# Fitting a helical minibinder to a ubiquitin-like domain

How can a binder cover a surface where aromatic and aliphatic side chains lie beside charged ones? Burying nonpolar groups is favorable, but taking water away from a charge is costly unless a partner replaces it. This is the problem posed by our target, a ubiquitin-like domain-containing protein from Paramecium.

Target sequence: MNQRFKCCTNESIQDRFTIIVENHENDRDYIEVTLNEKIFDVKKRIFNQQINPAKSQLYFKRTKLQNDQTIKDCQLKQDSMVYIIYGDNISE

Starting minibinder, 90 residues: QNSLKMFYNIVKRYKKKIPKLKKEVKGDEETSEEIKEMLDRIDILINILSEKLERAKKKKASKKEMKKIKKLISSFRKLYRELQKIKAQQ

This is the structural model for those sequences.
Amino acid sequence: MNQRFKCCTNESIQDRFTIIVENHENDRDYIEVTLNEKIFDVKKRIFNQQINPAKSQLYFKRTKLQNDQTIKDCQLKQDSMVYIIYGDNISE
Amino acid sequence: QNSLKMFYNIVKRYKKKIPKLKKEVKGDEETSEEIKEMLDRIDILINILSEKLERAKKKKASKKEMKKIKKLISSFRKLYRELQKIKAQQ
Repeated sequence: MNQRFKCCTNESIQDRFTIIVENHENDRDYIEVTLNEKIFDVKKRIFNQQINPAKSQLYFKRTKLQNDQTIKDCQLKQDSMVYIIYGDNISE
Repeated sequence: QNSLKMFYNIVKRYKKKIPKLKKEVKGDEETSEEIKEMLDRIDILINILSEKLERAKKKKASKKEMKKIKKLISSFRKLYRELQKIKAQQ
């Protein structure tokens, strides 16, 4: 088991946190992200890499998250709820 | 056809949630947050369906296809209003 309990300093923890991604069937995935990571790269990892990033859209509240934005640009934080819509008829 | 199946399933699921949400205890933060999330998702889905309707008009899709999209939008708008009413009673 890795030592995820790091009680000494929190600086790297603020750069790395978990968001909650929920799809249209109410399935949830917990995705660990970093502040400088692009939204397009996050899409690649959702649901064990089963989602085609080019045929999916991410939303925080009512705002569509653009592929070229970073996690920081989207103002996501620990436990932010993000909604994903995907399918053959969905464009990015 | 199959392109709208996802939206029909979401409408059906949300319709089943409405009676449960009406029975919730006033002031429950989890219920209020769930309703807020549902409202946000309905707004997103209406926008996606509105864009699909615009593309269908440009491609001169059948009136039957466009009517299905319009009916879905109407269903989501009705759900939105019902959820707003429930939230206001919280």

Every structure here, and every gain, loss or tie, comes from computation rather than measurement. The parent is the best design so far, and it stays until a mutant beats it. Residues belong to the binder unless labelled as the target's.

## R13M and L21Y

Q: R13 hydrogen-bonds to the backbone of target H24 and rests against target E25, while L21 has no lasting contact. What do R13M and L21Y do to predicted affinity?

A: They raise it, and this mutant becomes the parent. M13 only grazes target H24 and N26, Y21 stays clear, and M6 gains contact with target I90. Helix 1 may settle better, though neither mutation can be credited alone.

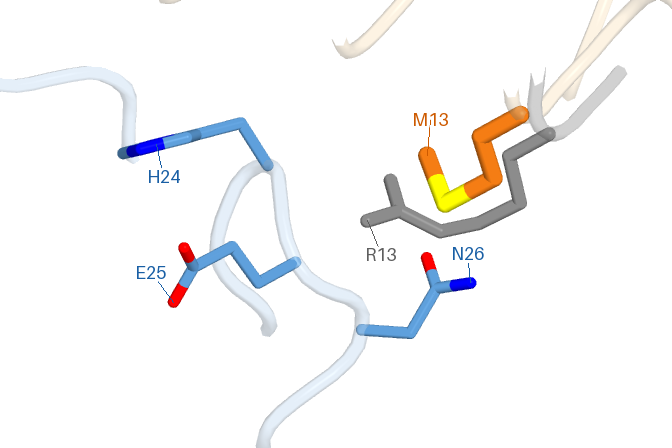
R13M beside target H24, E25 and N26, with the old side chain gray, the new one orange and target residues blue. In every panel, a dashed line is a polar contact in that particular model; the description keeps to bonds found in a majority of the models.

## D43Q and I48K

Q: D43 forms a salt bridge with target R62, and I48 lies against target I85. Can D43Q with I48K be regarded as beneficial for predicted binding?

A: No, the pair is highly detrimental, and no reliable pose emerges. Placing a charged lysine against nonpolar target I85 is a plausible cause.

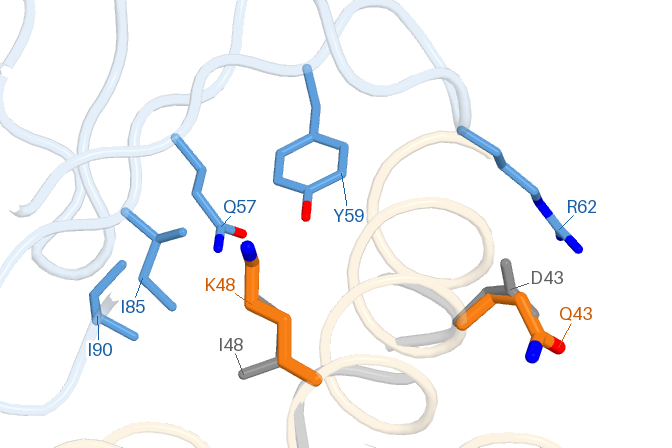
I48K and D43Q laid onto the parent's pose, near target Y59, R62 and I85.

## S3D and Y80H

Q: S3 makes a backbone hydrogen bond to target N89, while Y80 leans on and hydrogen-bonds to target R62. Is the target expected to be bound less tightly after S3D and Y80H?

A: Yes, less tightly. D3 keeps its bond and nestles against target N89, but H80 loses contact and D40 loses its salt bridge to target R62. Histidine may be too short to replace tyrosine.

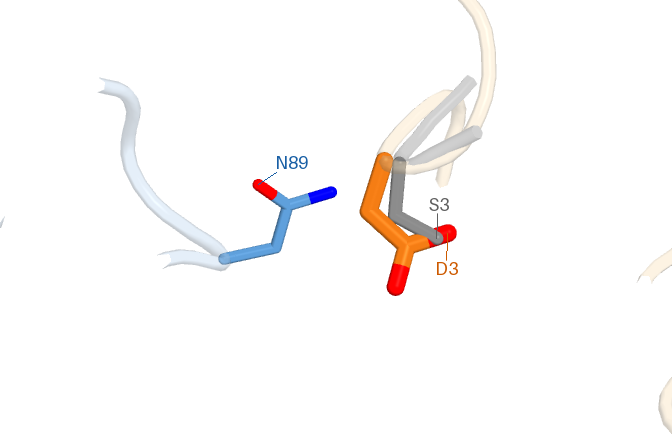
S3D beside target N89.

## L4M and I44E

Q: L4 brushes target N89, and I44 sits against target Y59 and R62. Would swapping the parent for the L4M, I44E mutant improve predicted binding?

A: No, it is a major setback, leaving no trustworthy pose. Glutamate probably suits this nonpolar contact poorly, even with an arginine nearby.

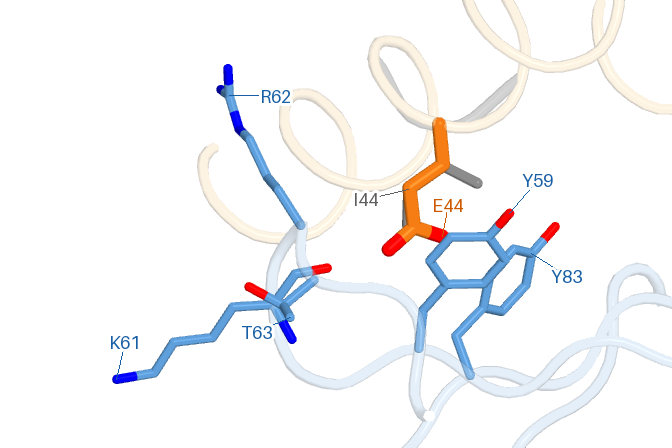
I44E laid onto the parent's pose, near target Y59, R62 and Y83.

## L4D and Y80F

Q: L4 skims target N89, and Y80 hydrogen-bonds to target R62. Would the L4D, Y80F mutant be predicted to bind better or worse than the parent?

A: Worse. D4 still skims target N89 and S3 gains packing there, but F80 scarcely reaches target R62 and D40 leaves target K61. The missing tyrosine hydroxyl may matter, although L4D could contribute.

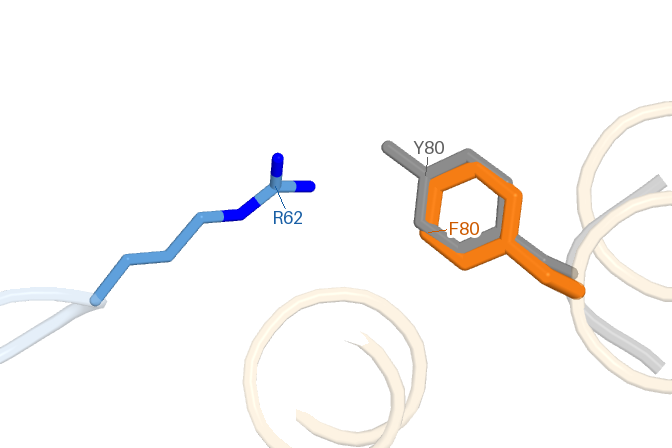
Y80F beside target R62.

## S3L and I44F

Q: S3 hydrogen-bonds to target N89, and I44, on helix 2, meets target Y59 and R62. Is the S3L, I44F mutant a predicted improvement?

A: No, it is a long step backward, without a dependable pose. Phenylalanine is nonpolar but bulkier than isoleucine, so shape may matter at position 44.

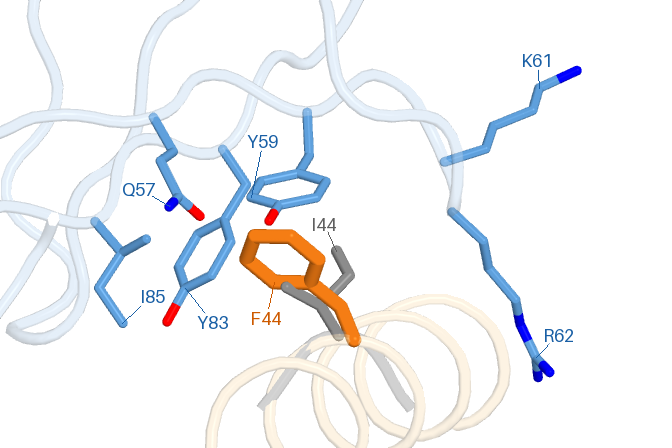
I44F laid onto the parent's pose, near target Y59, R62, Y83 and I85.

## F7M, I10L and L45I

Q: F7 lightly touches target I85, N89 and I90, I10 rests on target H24, and L45 grazes target Y83 and I85. What do F7M, I10L and L45I do to computed affinity?

A: They reduce it sharply, and the binder cannot be placed with confidence. These mild-looking mutations may together disturb how the helices fit each other and the target.

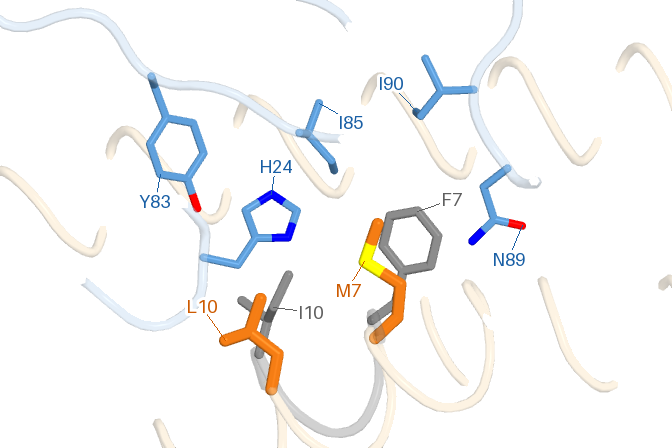
F7M and I10L near target H24, I85, N89 and I90.

## K17T and D40W

Q: K17 just reaches target N26, while D40 contacts target K61 and pairs with target R62. Are K17T and D40W beneficial for modelled binding?

A: No, they are strongly detrimental. The pose shifts, T17 makes no stable contact, and W40 lies against target E22, M81, V82 and Y83. Other contacts form, but S3 loses its bond to target N89 and R41 leaves target Y83. Tryptophan may not fit where aspartate does.

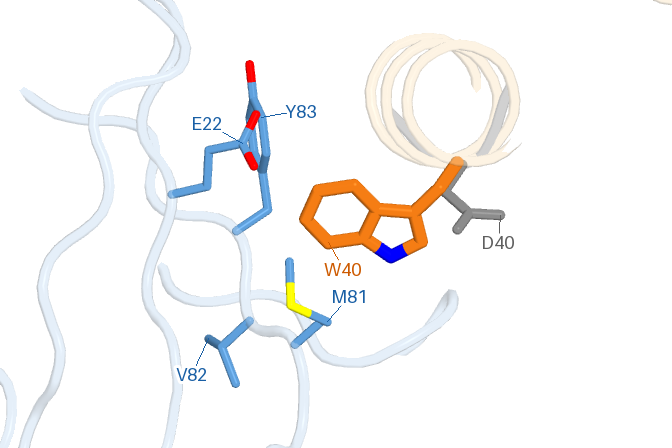
D40W near target E22, M81, V82 and Y83, with the old binder laid onto the new pose.

## E37Y, L39V and E54A

Q: E37 brushes target M81, L39 brushes target R62, and E54 has no steady partner on the target. Is binding expected to be less tight after E37Y, L39V and E54A?

A: No, tighter, and this mutant becomes the parent. Y37 settles onto target M81 and M13 onto target N26, while V39 stays marginal and A54 stays clear. An aromatic ring against methionine is a likely benefit, though it is not tested alone.

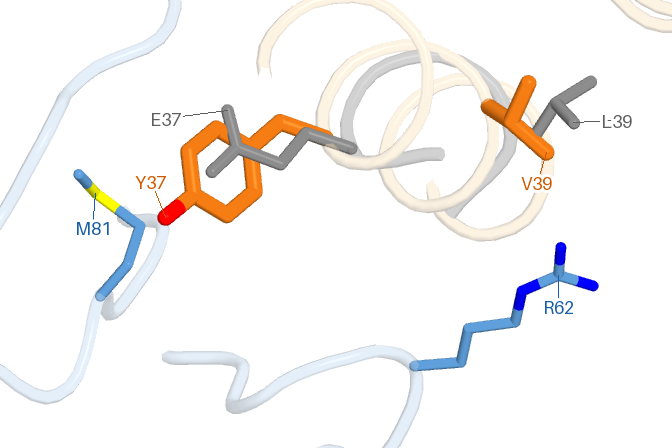
E37Y and L39V near target R62 and M81.

## N47L and I48V

Q: N47 makes no lasting target contact, and I48 rests on target I85. Would adopting N47L and I48V improve predicted binding?

A: No, it is a large setback. L47 grazes target R62, and V48 meets target Y59 and I85. Despite new hydrogen bonds elsewhere, M6, M13 and D40 lose packing against target H24, N26 and K61 respectively, suggesting a poorer overall fit.

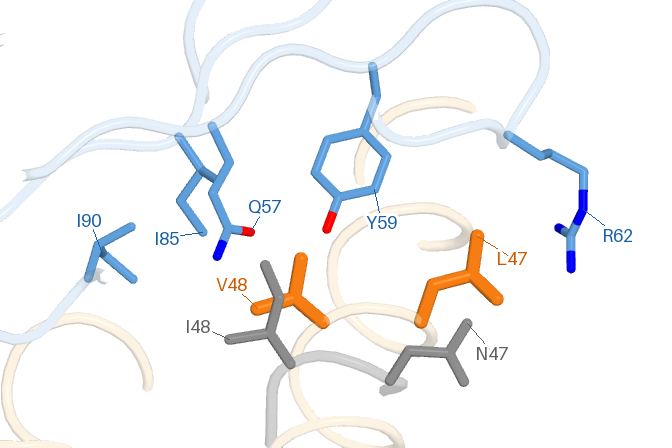
I48V and N47L near target Y59, R62 and I85.

## V39L, R41V and I42S

Q: V39 skims target R62, R41 forms a salt bridge with target E22 and lies on target Y83, and I42 stays clear. Would the V39L, R41V, I42S mutant be expected to bind better or worse?

A: Far worse. V41 keeps contact with target Y83 but cannot form the salt bridge, while L39 remains marginal and S42 stays clear. The lost charge pair may be responsible, or serine may weaken the helical bundle.

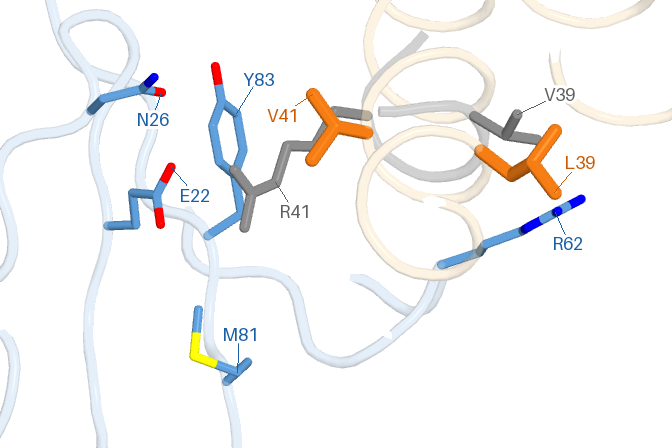
R41V and V39L near target E22, R62 and Y83.

## N47L and E51G

Q: Neither N47 nor E51 holds a steady target contact. Is the N47L, E51G mutant a predicted improvement?

A: No, it is a big step backward. Neither new residue engages the target, yet packing against target H24, N26 and K61 thins. Glycine may loosen helix 2, but the local contacts do not explain the result.

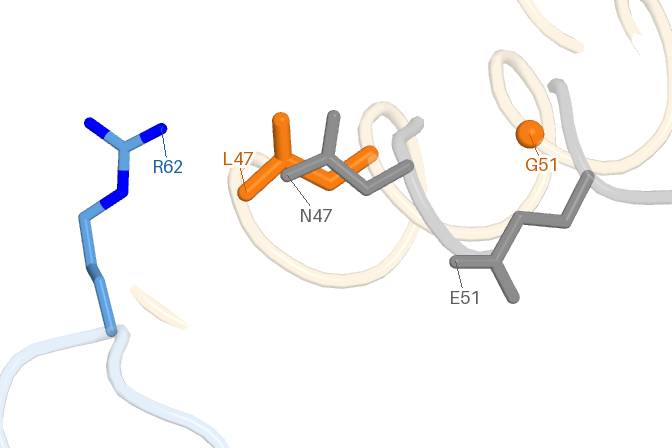
N47L and E51G near target R62.

## V39L and N47L

Q: V39 lightly touches target R62, and N47 has no stable contact. What do V39L and N47L do to predicted affinity?

A: They reduce it greatly. L39 loses contact and L47 brushes target R62. R41 gains a hydrogen bond to target N26, but M13 loses its packing there, as does D40 against target K61 and R62. Recurring losses suggest that N47L acts indirectly.

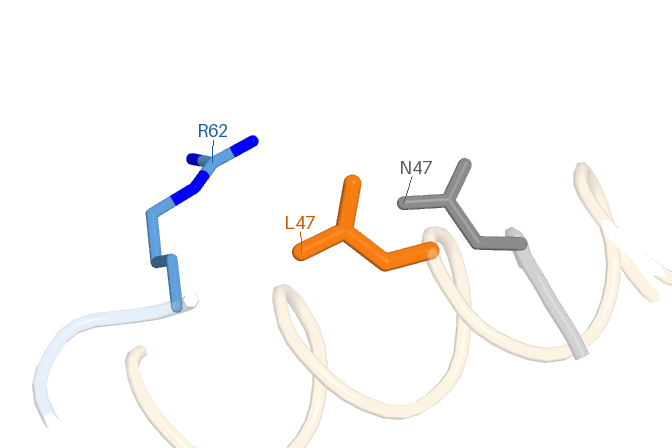
N47L beside target R62.

## V39L, N47L and I48V

Q: V39 grazes target R62, N47 stays clear, and I48 covers target I85. Can V39L, N47L and I48V together be regarded as beneficial for computed binding?

A: No, they are very detrimental. V48 meets target Y59 instead, L47 skims target R62, and M13 and D40 again lose packing. N47L remains the common suspect.

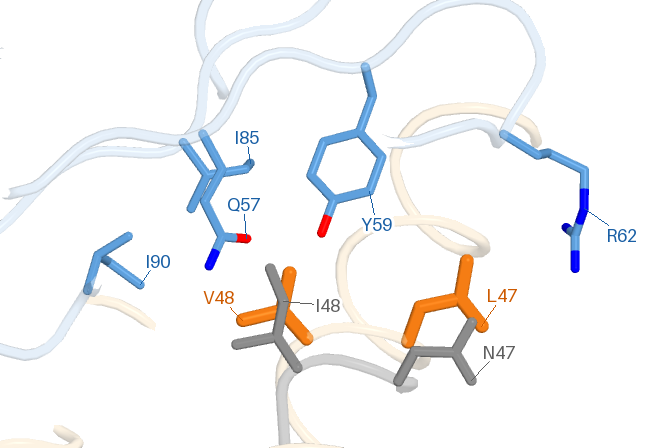
I48V and N47L near target Q57, Y59, R62 and I85.

## D40Y, R41K and L45R

Q: D40 and R41 pair with target R62 and E22 respectively, and L45 brushes target Y83 and I85. Is the target predicted to be held less tightly after D40Y, R41K and L45R?

A: Yes, much less tightly, with no credible pose. A bulky ring at position 40 or a charge beside target I85 could each be disruptive.

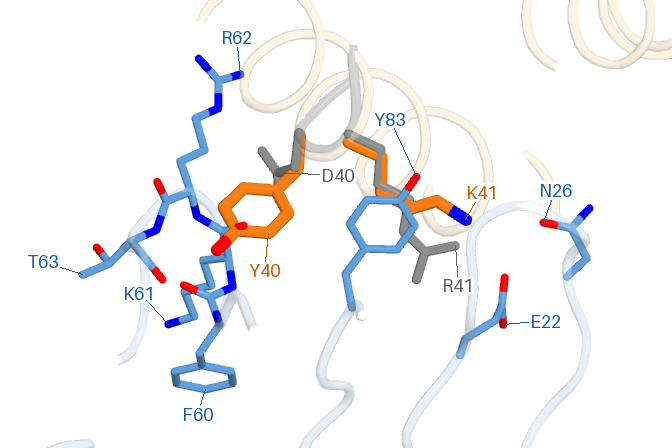
R41K and D40Y laid onto the parent's pose, near target E22, K61, R62 and Y83.

## D43F and L45Q

Q: D43 forms a salt bridge with target R62, while L45 just reaches target Y83 and I85. Would switching to D43F and L45Q improve predicted binding?

A: No, it is a lateral change, so the parent stays. F43 lies against target R62, I44 loses that contact, and Q45 hydrogen-bonds to target Y83. The salt bridge seems dispensable, or the new contacts offset its loss.

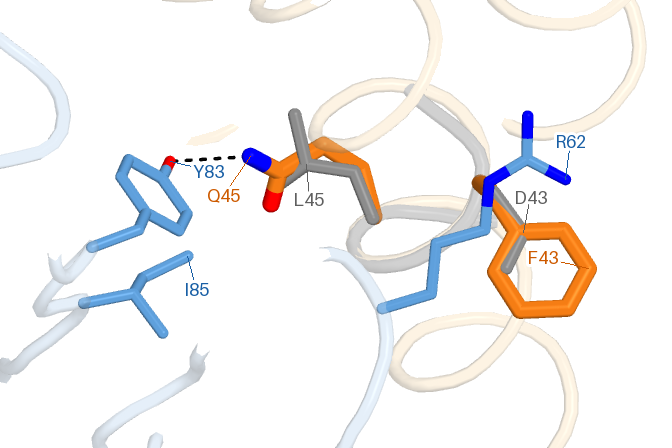
D43F and L45Q near target R62, Y83 and I85.

## K36E and V39L

Q: K36 has no lasting target contact, and V39 skims target R62. Would the K36E, V39L mutant be predicted to bind better or worse?

A: Neither; it is about the same, and the parent stays. E36 remains clear, L39 remains marginal, and Y80 gains packing against target R62. Both mutated positions appear tolerant.

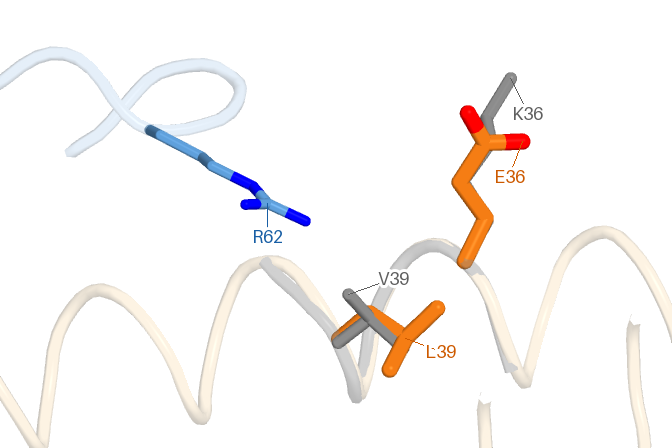
V39L and K36E near target R62.

## S3T, R41K and Y80F

Q: S3 hydrogen-bonds to target N89, R41 engages target E22 and Y83, and Y80 only grazes target R62 in this parent. Is the S3T, R41K, Y80F mutant a predicted improvement?

A: No, it is a step backward. T3 still bonds to target N89, and K41 keeps its partners while adding hydrogen bonds to target N23 and N26. However, F80 loses contact, and M6, M13 and D40 lose some packing, which may outweigh the added bonds.

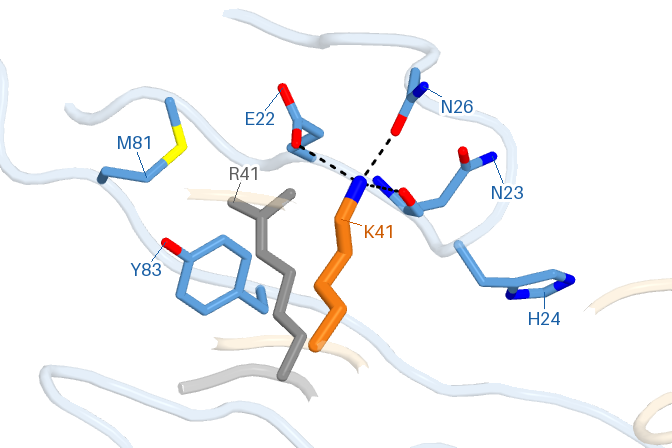
R41K near target E22, N23, N26 and Y83.

## The resulting design

The best design carries R13M, L21Y, E37Y, L39V and E54A. It is predicted to bind far better than the start, with a confidently modelled interface.

Final sequence: QNSLKMFYNIVKMYKKKIPKYKKEVKGDEETSEEIKYMVDRIDILINILSEKLARAKKKKASKKEMKKIKKLISSFRKLYRELQKIKAQQ

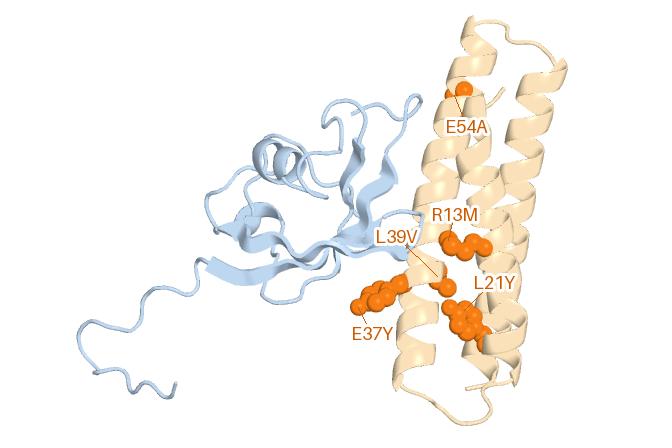
The final complex, with the target pale blue, the binder pale orange and side chains that differ from the start as orange spheres.

## What this target wants

The predictions favor a helix 2 with aliphatic side chains of isoleucine's size: I44 against target Y59, R62 and Y83, and I48 against target I85. Complementary charges sit alongside, with D40 facing target R62 and R41 facing target E22, and aromatic Y37 covers target M81. D43 also pairs with target R62 but appears more replaceable.

On helix 1, the favored design lays nonpolar M6, I10 and M13 across target H24, N26, I85 and I90. Polar S3, together with K52 from helix 2, hydrogen-bonds to target N89.

Because mutations come in groups, individual blame is uncertain. Still, the predictions disfavor mutants with a charge at 44 or 48, a large ring at 40 or 44, leucine at 47, or a replacement for R41 or Y80.